The target was an immunoglobulin V-set domain-containing protein from Carangaria.

Target sequence: MSPWFSFVALTLVEMQTLNIIGHVGKRVSFVCSDWNAWTNVKSNVKYLCISPCKADKHIIIKAESGRTKRKDRIELINRGQDLFVSITHLQMSDSKKYFCGVERTGPDLLREVNLKVTDGKFEFSILISTKYHPFVKK

Starting minibinder sequence: QQQQQERQFNFDEFKEFAKIFFKDLSDKVMEIIEKIVKEQKMSKNEAFQLLNFADDLEDEEEAIEFLREIYKLLNQ

Predicted structure:
């Protein structure tokens, strides 16, 4: 295996969809980062968009660089290279595909986010067993 | 430049955002989360997911017990 990751493996890591799990009535937060390029997006407007994110009507909320914006149950913090997102009082209907976006002169940069809202406790076991330690099956 | 971007989201910044989004989390819970995140070298989103799960447990004692069990499991 080469000393550096293969181009395919590195590309998949950078382009991999964020999969966020939340519970009904609770809240979640996540960060969109590692935009598809070595592009400096520190000064850019960033936004949260509902799939398919192909028109302005799909944009839920946007924030200028350095700003915090709040709309309904969503809080957006645009800081540095990142977009921080919080959604409160989760509902089953919040389970959908979103995009984090960066406005720029050329085509916008998008990061795909899947939010799954559940009502079950077994999600802790799934997270532990698959993400942190395969031997944690108790 | 990727090292610079990752450095910008260090543990101090994580803690700042955790207090912003989860104002009612106790300092004790946050201390345990920070310890786990630092020792396990968690990614930003892994740290946020740990935070989300701890926050789901509205009772402070339940959250502390959850985090202690996670810590034990990760150190086996």
């Amino acid at each position: 295996m080469s000393p550096w990751f293969s181009f395919v493996a590195l590309t998949l890591v950078e382009m991999q969809t964020l999969n966020i799990i939340g519970h009904v009535g609770k809240r979640v937060s996540f960060v969109c980062s590692d935009w598809n390029a070595w592009t400096n997006v520190k000064s850019n407007v960033k936004y949260l968009c509902i799939s398919p994110c192909k028109a302005d009507k799909h944009i839920i909320i946007k924030a200028e660089s350095g700003r915090t914006k709040r709309k309904d149950r969503i809080e957006l913090i645009n800081r540095g290279q990142d977009l921080f997102v919080s959604i409160t009082h989760l509902q089953m209907s919040d389970s959908k595909k979103y995009f984090c976006g960066v406005e720029r002169t050329g085509p916008d940069l998008l990061r795909e986010v899947n939010l799954k809202v559940t009502d079950g406790k077994f999600e802790f076991s799934i997270l532990i067993s698959t993400k942190y330690h395969p031997f944690v099956k108790k | 430049q990727q090292q610079q971007q990752e450095r910008q989201f260090n543990f101090d910044e994580f803690k700042e955002f955790a207090k912003i989004f989860f104002k009612d989390l106790s300092d004790k819970v946050m201390e345990i989360i920070e310890k786990i995140v630092k020792e396990q070298k968690m990614s930003k989103n892994e740290a946020f997911q740990l935070l989300n799960f701890a926050d789901d447990l509205e009772d402070e004692e339940e959250a502390i017990e959850f985090l202690r069990e996670i810590y034990k499991l990760l150190n086996q």

Every structure and binding outcome described here was computed, not measured in an experiment.

The first variant, Asn45His + Leu74Glu, ranked level with the starting sequence, which remained the parent. In binder helix 3, Asn45 had touched target Leu18 and Val31 and hydrogen-bonded to the Val31 backbone; histidine kept only the Leu18 contact. In helix 4, Glu74 gave up leucine's contact with target Tyr132. The contacts did not explain why these losses were tolerated.

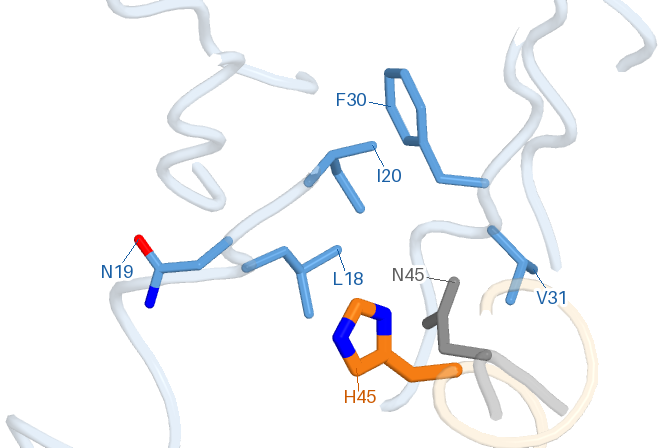
Asn45His is shown near target Leu18 and Val31, with the old side chain gray, the new one orange and target residues blue. Here and below, any dashes link polar atoms that lie close in one sampled model; the text goes by what most predictions agree on, which may be fewer bonds.

Asp56Ala was predicted to strengthen binding and entered the parent sequence. The helix 3 aspartate had hydrogen-bonded to target His23 and rested against His23 and Lys26. Alanine lost the bond but kept both neighbors and, in a shifted pose, reached target Phe124. Removing a carboxylate may have lowered the cost of excluding water from this patch.

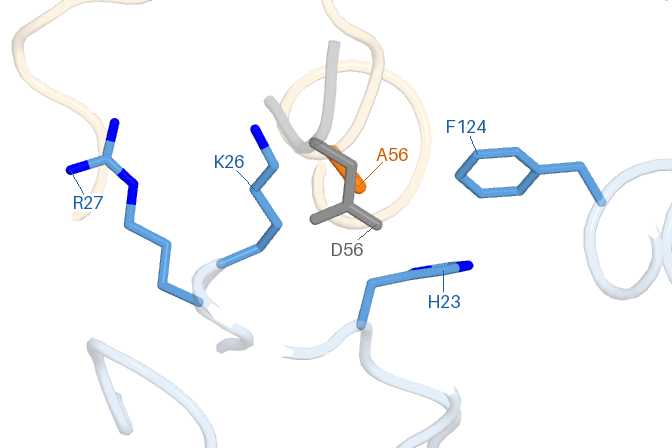
Asp56Ala is shown with target His23, Lys26, Arg27 and Phe124.

Arg7Lys + Phe22His ranked higher, and both loop substitutions were carried forward. Neither residue at position 7 engaged the target consistently. His22 preserved phenylalanine's contacts with target Arg27 and Ser29 while its polar ring added a hydrogen bond to Ser29. That bond plausibly helped, although neither substitution was tested alone.

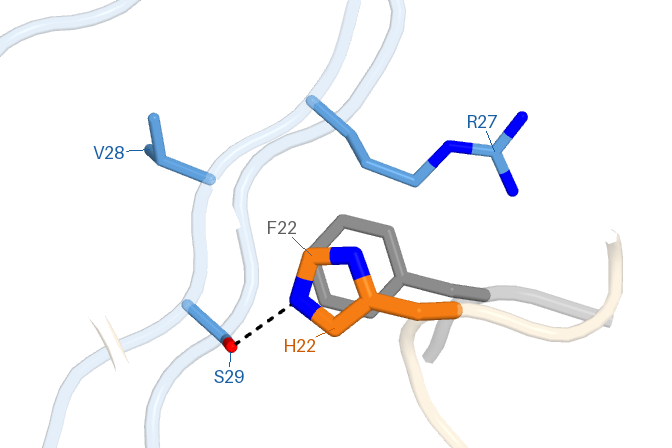
Phe22His appears beside target Arg27, Val28 and Ser29.

Gln5Gly left predicted binding essentially unchanged and was not retained. This loop position near the binder's amino terminus made no lasting target contact with either residue.

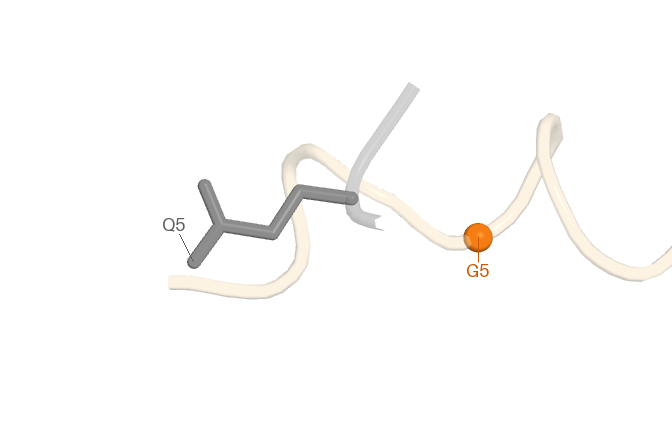
Gln5Gly is shown with the old binder overlaid on the new pose and no target residue close enough to draw.

Phe53Ala + Ala56Met ranked far lower than the parent sequence. In helix 3, Phe53 had lain against target Ile21, His23 and Phe124, whereas alanine only grazed Phe124. Met56 kept the contact with target His23 but exchanged Lys26 for Gly22 and Phe124. Lost packing at 53, added bulk at 56, or both could have been responsible.

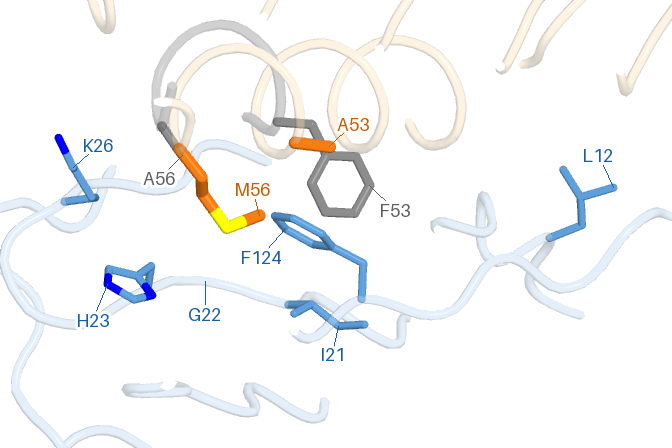
Phe53Ala + Ala56Met is shown among target Ile21, Gly22, His23, Lys26 and Phe124.

Phe53Tyr + Glu69Arg was predicted to bind about as well as the parent sequence, which was kept. Tyrosine still met target Ile21 and His23 but no longer Phe124, and binder Glu13 lost its salt bridge to target Arg79. Position 69 in helix 4 had no regular target partner with either charge, perhaps explaining why the reversal was tolerated.

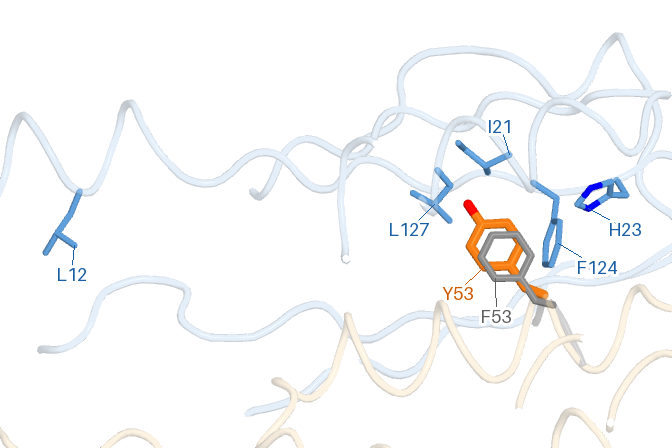
Phe53Tyr appears with target Ile21, His23 and Phe124.

With Phe53Glu, the ranking held steady and the parent sequence stood. Glutamate gave up target Ile21 and Phe124 but stayed against His23 and hydrogen-bonded to it; binder His22 also lost its packing against target Ser29. The new bond may have offset these losses. An aromatic ring at 53 was evidently dispensable in the predictions.

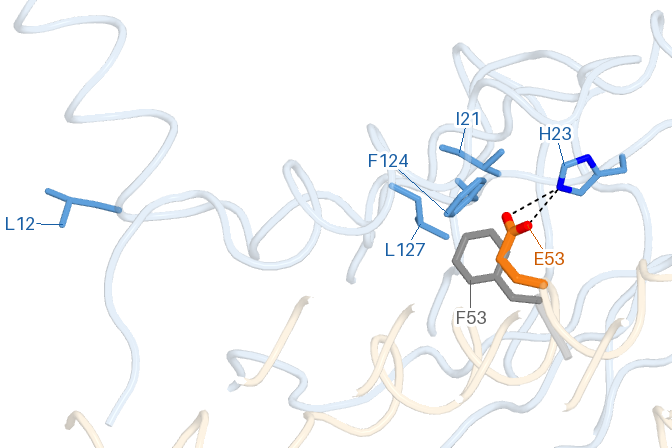
Phe53Glu appears with target Ile21, His23 and Phe124.

Leu74Met made no appreciable difference to the ranking and was set aside. A backbone hydrogen bond between Leu74 and target Lys137 gave way to a glancing contact with target Phe135, and binder Ala56 lost touch with target His23. Position 74 changed partners between models, suggesting a loosely defined edge of the interface.

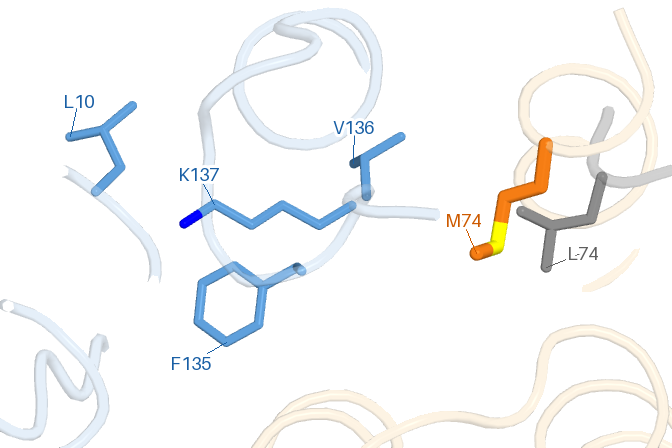
Leu74Met is shown near target Phe135, Val136 and Lys137.

Asn52Ser ranked alongside the parent sequence without replacing it. Like asparagine, serine at this helix 3 position sat against target Val28 and hydrogen-bonded to the Ser29 backbone. A smaller polar side chain apparently sufficed to engage this target strand.

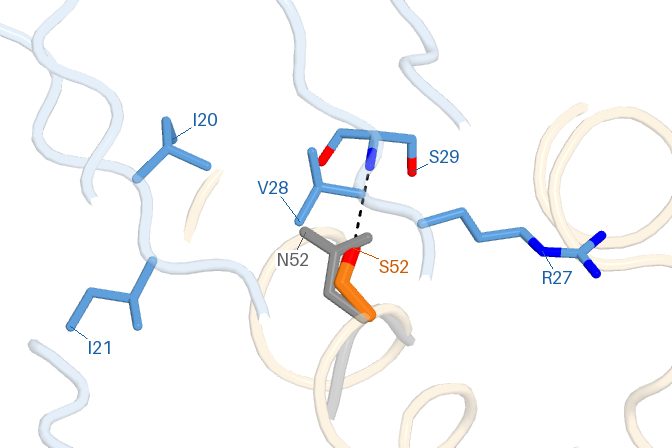
Asn52Ser is shown beside target Arg27, Val28 and Ser29.

Phe21Lys was predicted to weaken binding. From helix 1, the phenylalanine had covered a strand surface formed by target Ser29, Glu75, Ile77, Phe84, Val85 and Ser86. Lysine retained only Glu75 from that set, forming a salt bridge, and added a backbone hydrogen bond to target Arg27. These polar gains apparently could not replace the broad packing of a ring.

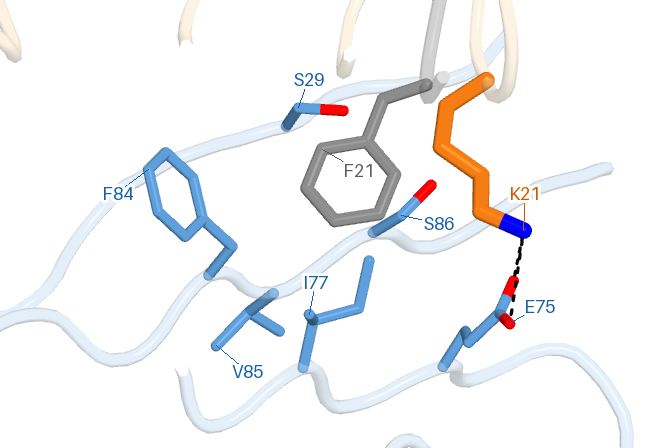
Phe21Lys appears among target Ser29, Glu75, Ile77, Phe84 and Ser86.

Asn52Arg + Glu69Ala ranked far lower. No reliable pose emerged, so the new contacts could not be described. In the parent sequence, Glu69 had no consistent target partner, whereas Asn52 met target Val28 and the Ser29 backbone. Arginine may have been too long for that close approach, although the paired substitution left the cause uncertain.

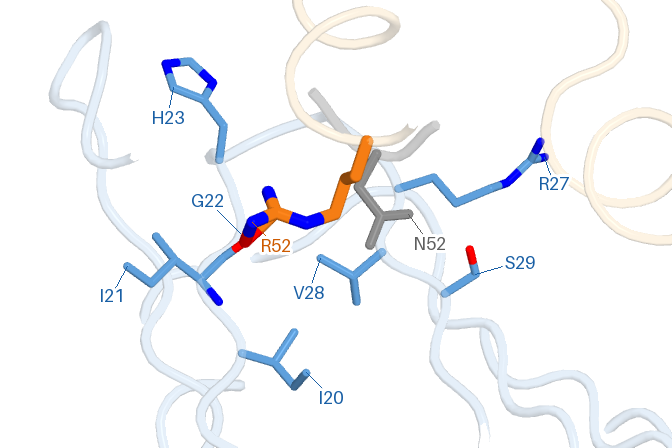
Asn52Arg is shown with target Arg27, Val28 and Ser29.

The Asn45Phe variant was predicted to bind worse. The ring lay against target Leu18, Asn19 and Ile20 but lost asparagine's packing and hydrogen bond at Val31. Binder Lys44 also left Val31, while binder Gln49 gained a hydrogen bond to the target Asn19 backbone. Because the His45 variant had lost the same Val31 bond without penalty, displacement by the larger, nonpolar ring seemed a likelier cause than bond loss alone.

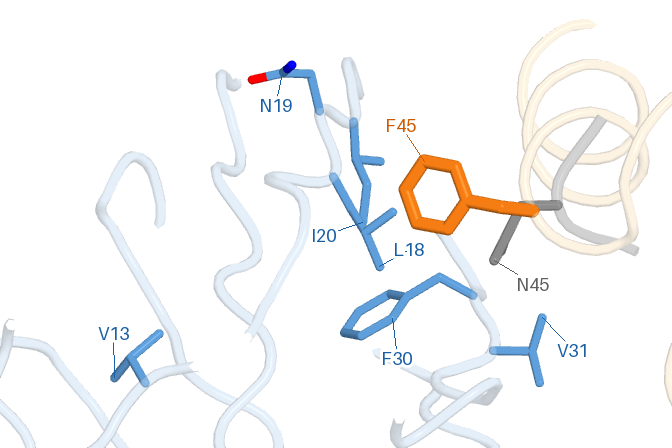
Asn45Phe appears beside target Leu18, Asn19, Ile20 and Val31.

Gln4Thr ranked about the same as the parent sequence and was not adopted. Neither loop residue held a persistent target contact. The pose shifted and binder His22 lost its packing against target Ser29, at no evident cost.

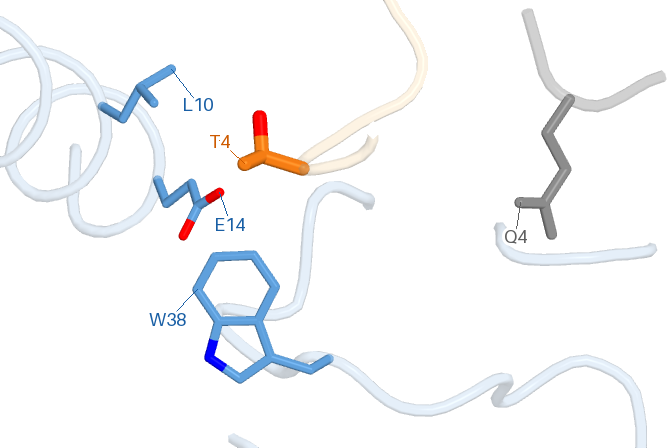
Gln4Thr is shown with target Leu10, Glu14 and Trp38, with the old binder overlaid on the new pose.

Ser43Ile + Asn52Trp was predicted to weaken binding greatly, and the binder could not be placed with confidence. Loop residue Ser43 had lacked a stable target contact, while Asn52 had bonded to the target Ser29 backbone. Together with the serine and arginine variants, this suggested limited room at position 52, though neither bulky residue was tested alone.

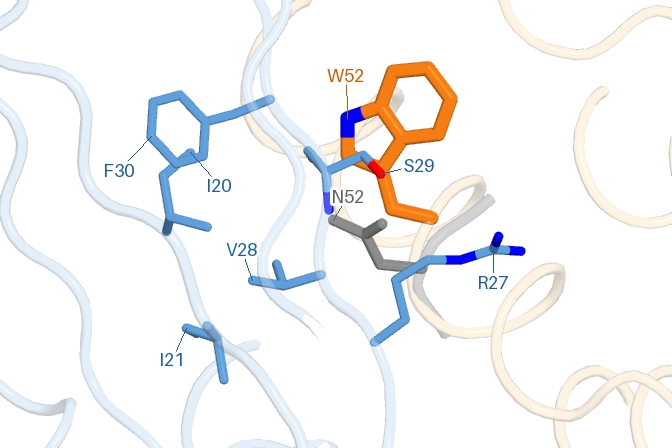
Asn52Trp is shown with target Val28, Ser29 and Phe30.

Phe21Tyr + Lys44Met ranked higher and became the parent sequence. Tyr21 packed against target Glu75, Ile77 and Ser86, relinquishing Ser29, Phe84 and Val85, and gained a hydrogen bond to Glu75 and a backbone hydrogen bond to Arg27. Unlike Lys21, it combined polar bonding with a ring. In helix 3, Met44 kept target Val31 and traded lysine's salt bridge with Asp82 for nonpolar contact with Phe84. Binder Glu16 and Phe17 both lost target Arg79, and Phe17 gained Ser29. Either substitution, or both, could have supplied the improvement.

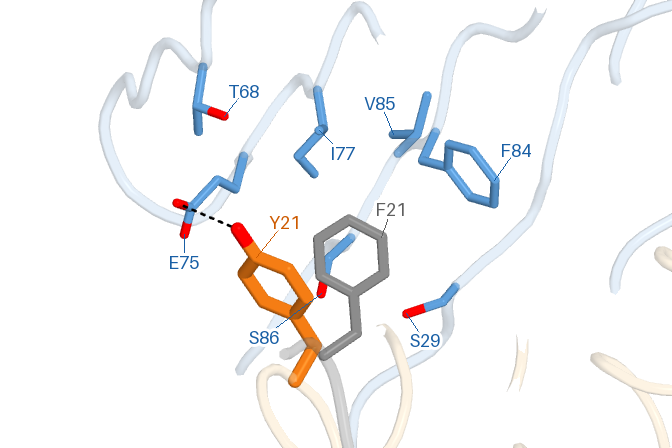
Phe21Tyr appears among target Ser29, Glu75, Ile77, Phe84 and Ser86.

Leu50Lys + Phe66Leu ranked lower than this new parent. Leu50 in helix 3 and Phe66 in helix 4 had both leaned on target Phe124. Lys50 found no lasting partner, Leu66 met target Phe135 instead, and binder Leu74 lost target Ile128. Reduced hydrophobic cover around Phe124 was a plausible cause, but the two effects could not be separated.

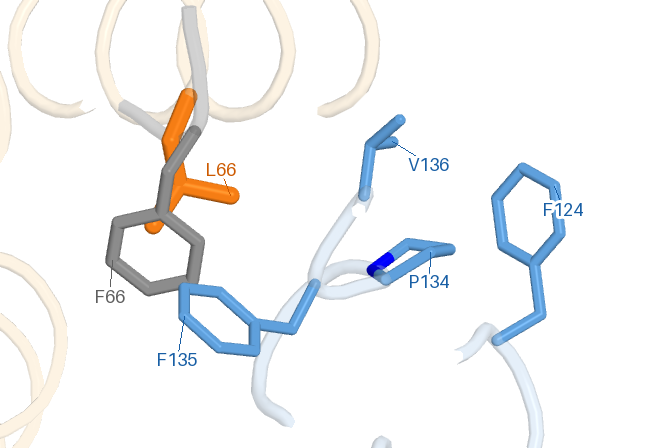
Phe66Leu is shown near target Phe124, Pro134 and Phe135.

For Phe66Tyr + Leu73Arg, predicted binding was little changed, and the parent sequence was retained. Tyr66 preserved the aromatic contact with target Phe124. Position 73 in helix 4 merely brushed the target, at His133 before and Phe135 afterward. New contacts from binder Glu46 to target Ile128 and from binder Gln49 to the target Leu127 backbone brought no net gain.

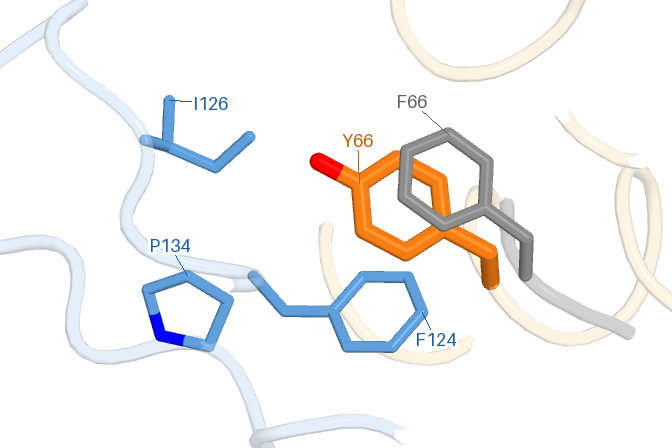
Phe66Tyr is shown near target Phe124, Ile126 and Pro134.

The best design overall carried Arg7Lys + Phe21Tyr + Phe22His + Lys44Met + Asp56Ala. It ranked far higher than the starting sequence, and its interface was predicted with confidence.

Final sequence: QQQQQEKQFNFDEFKEFAKIYHKDLSDKVMEIIEKIVKEQKMSMNEAFQLLNFADALEDEEEAIEFLREIYKLLNQ

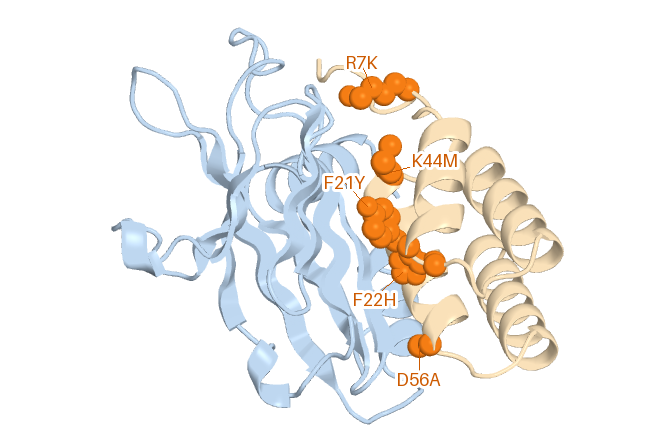
The final complex is shown with the target pale blue, the binder pale orange and the substituted side chains as orange spheres.

Against this target, the predictions favored a binder that covered the strand surface with nonpolar groups while hydrogen-bonding to nearby polar ones. Binder Phe17, Tyr21, Met44 and Phe48 together covered target Val31, Ile77 and Phe84, although positions 17 and 48 were never varied. Rings able to hydrogen-bond, Tyr21 toward target Glu75 and His22 toward Ser29, each featured in a higher-ranking pair. Compact polar residues suited binder positions 45 and 52, facing the target backbone at Val31 and Ser29, and alanine was preferred to aspartate at 56.

The predictions also favored keeping binder Leu50 and an aromatic residue at 66 around target Phe124, while position 53 accepted a ring or a glutamate that met target His23. They argued against lysine at binder position 21 and phenylalanine at 45 and, on the evidence of paired substitutions only, against bulky residues at 52, Phe53Ala + Ala56Met, and Leu50Lys + Phe66Leu.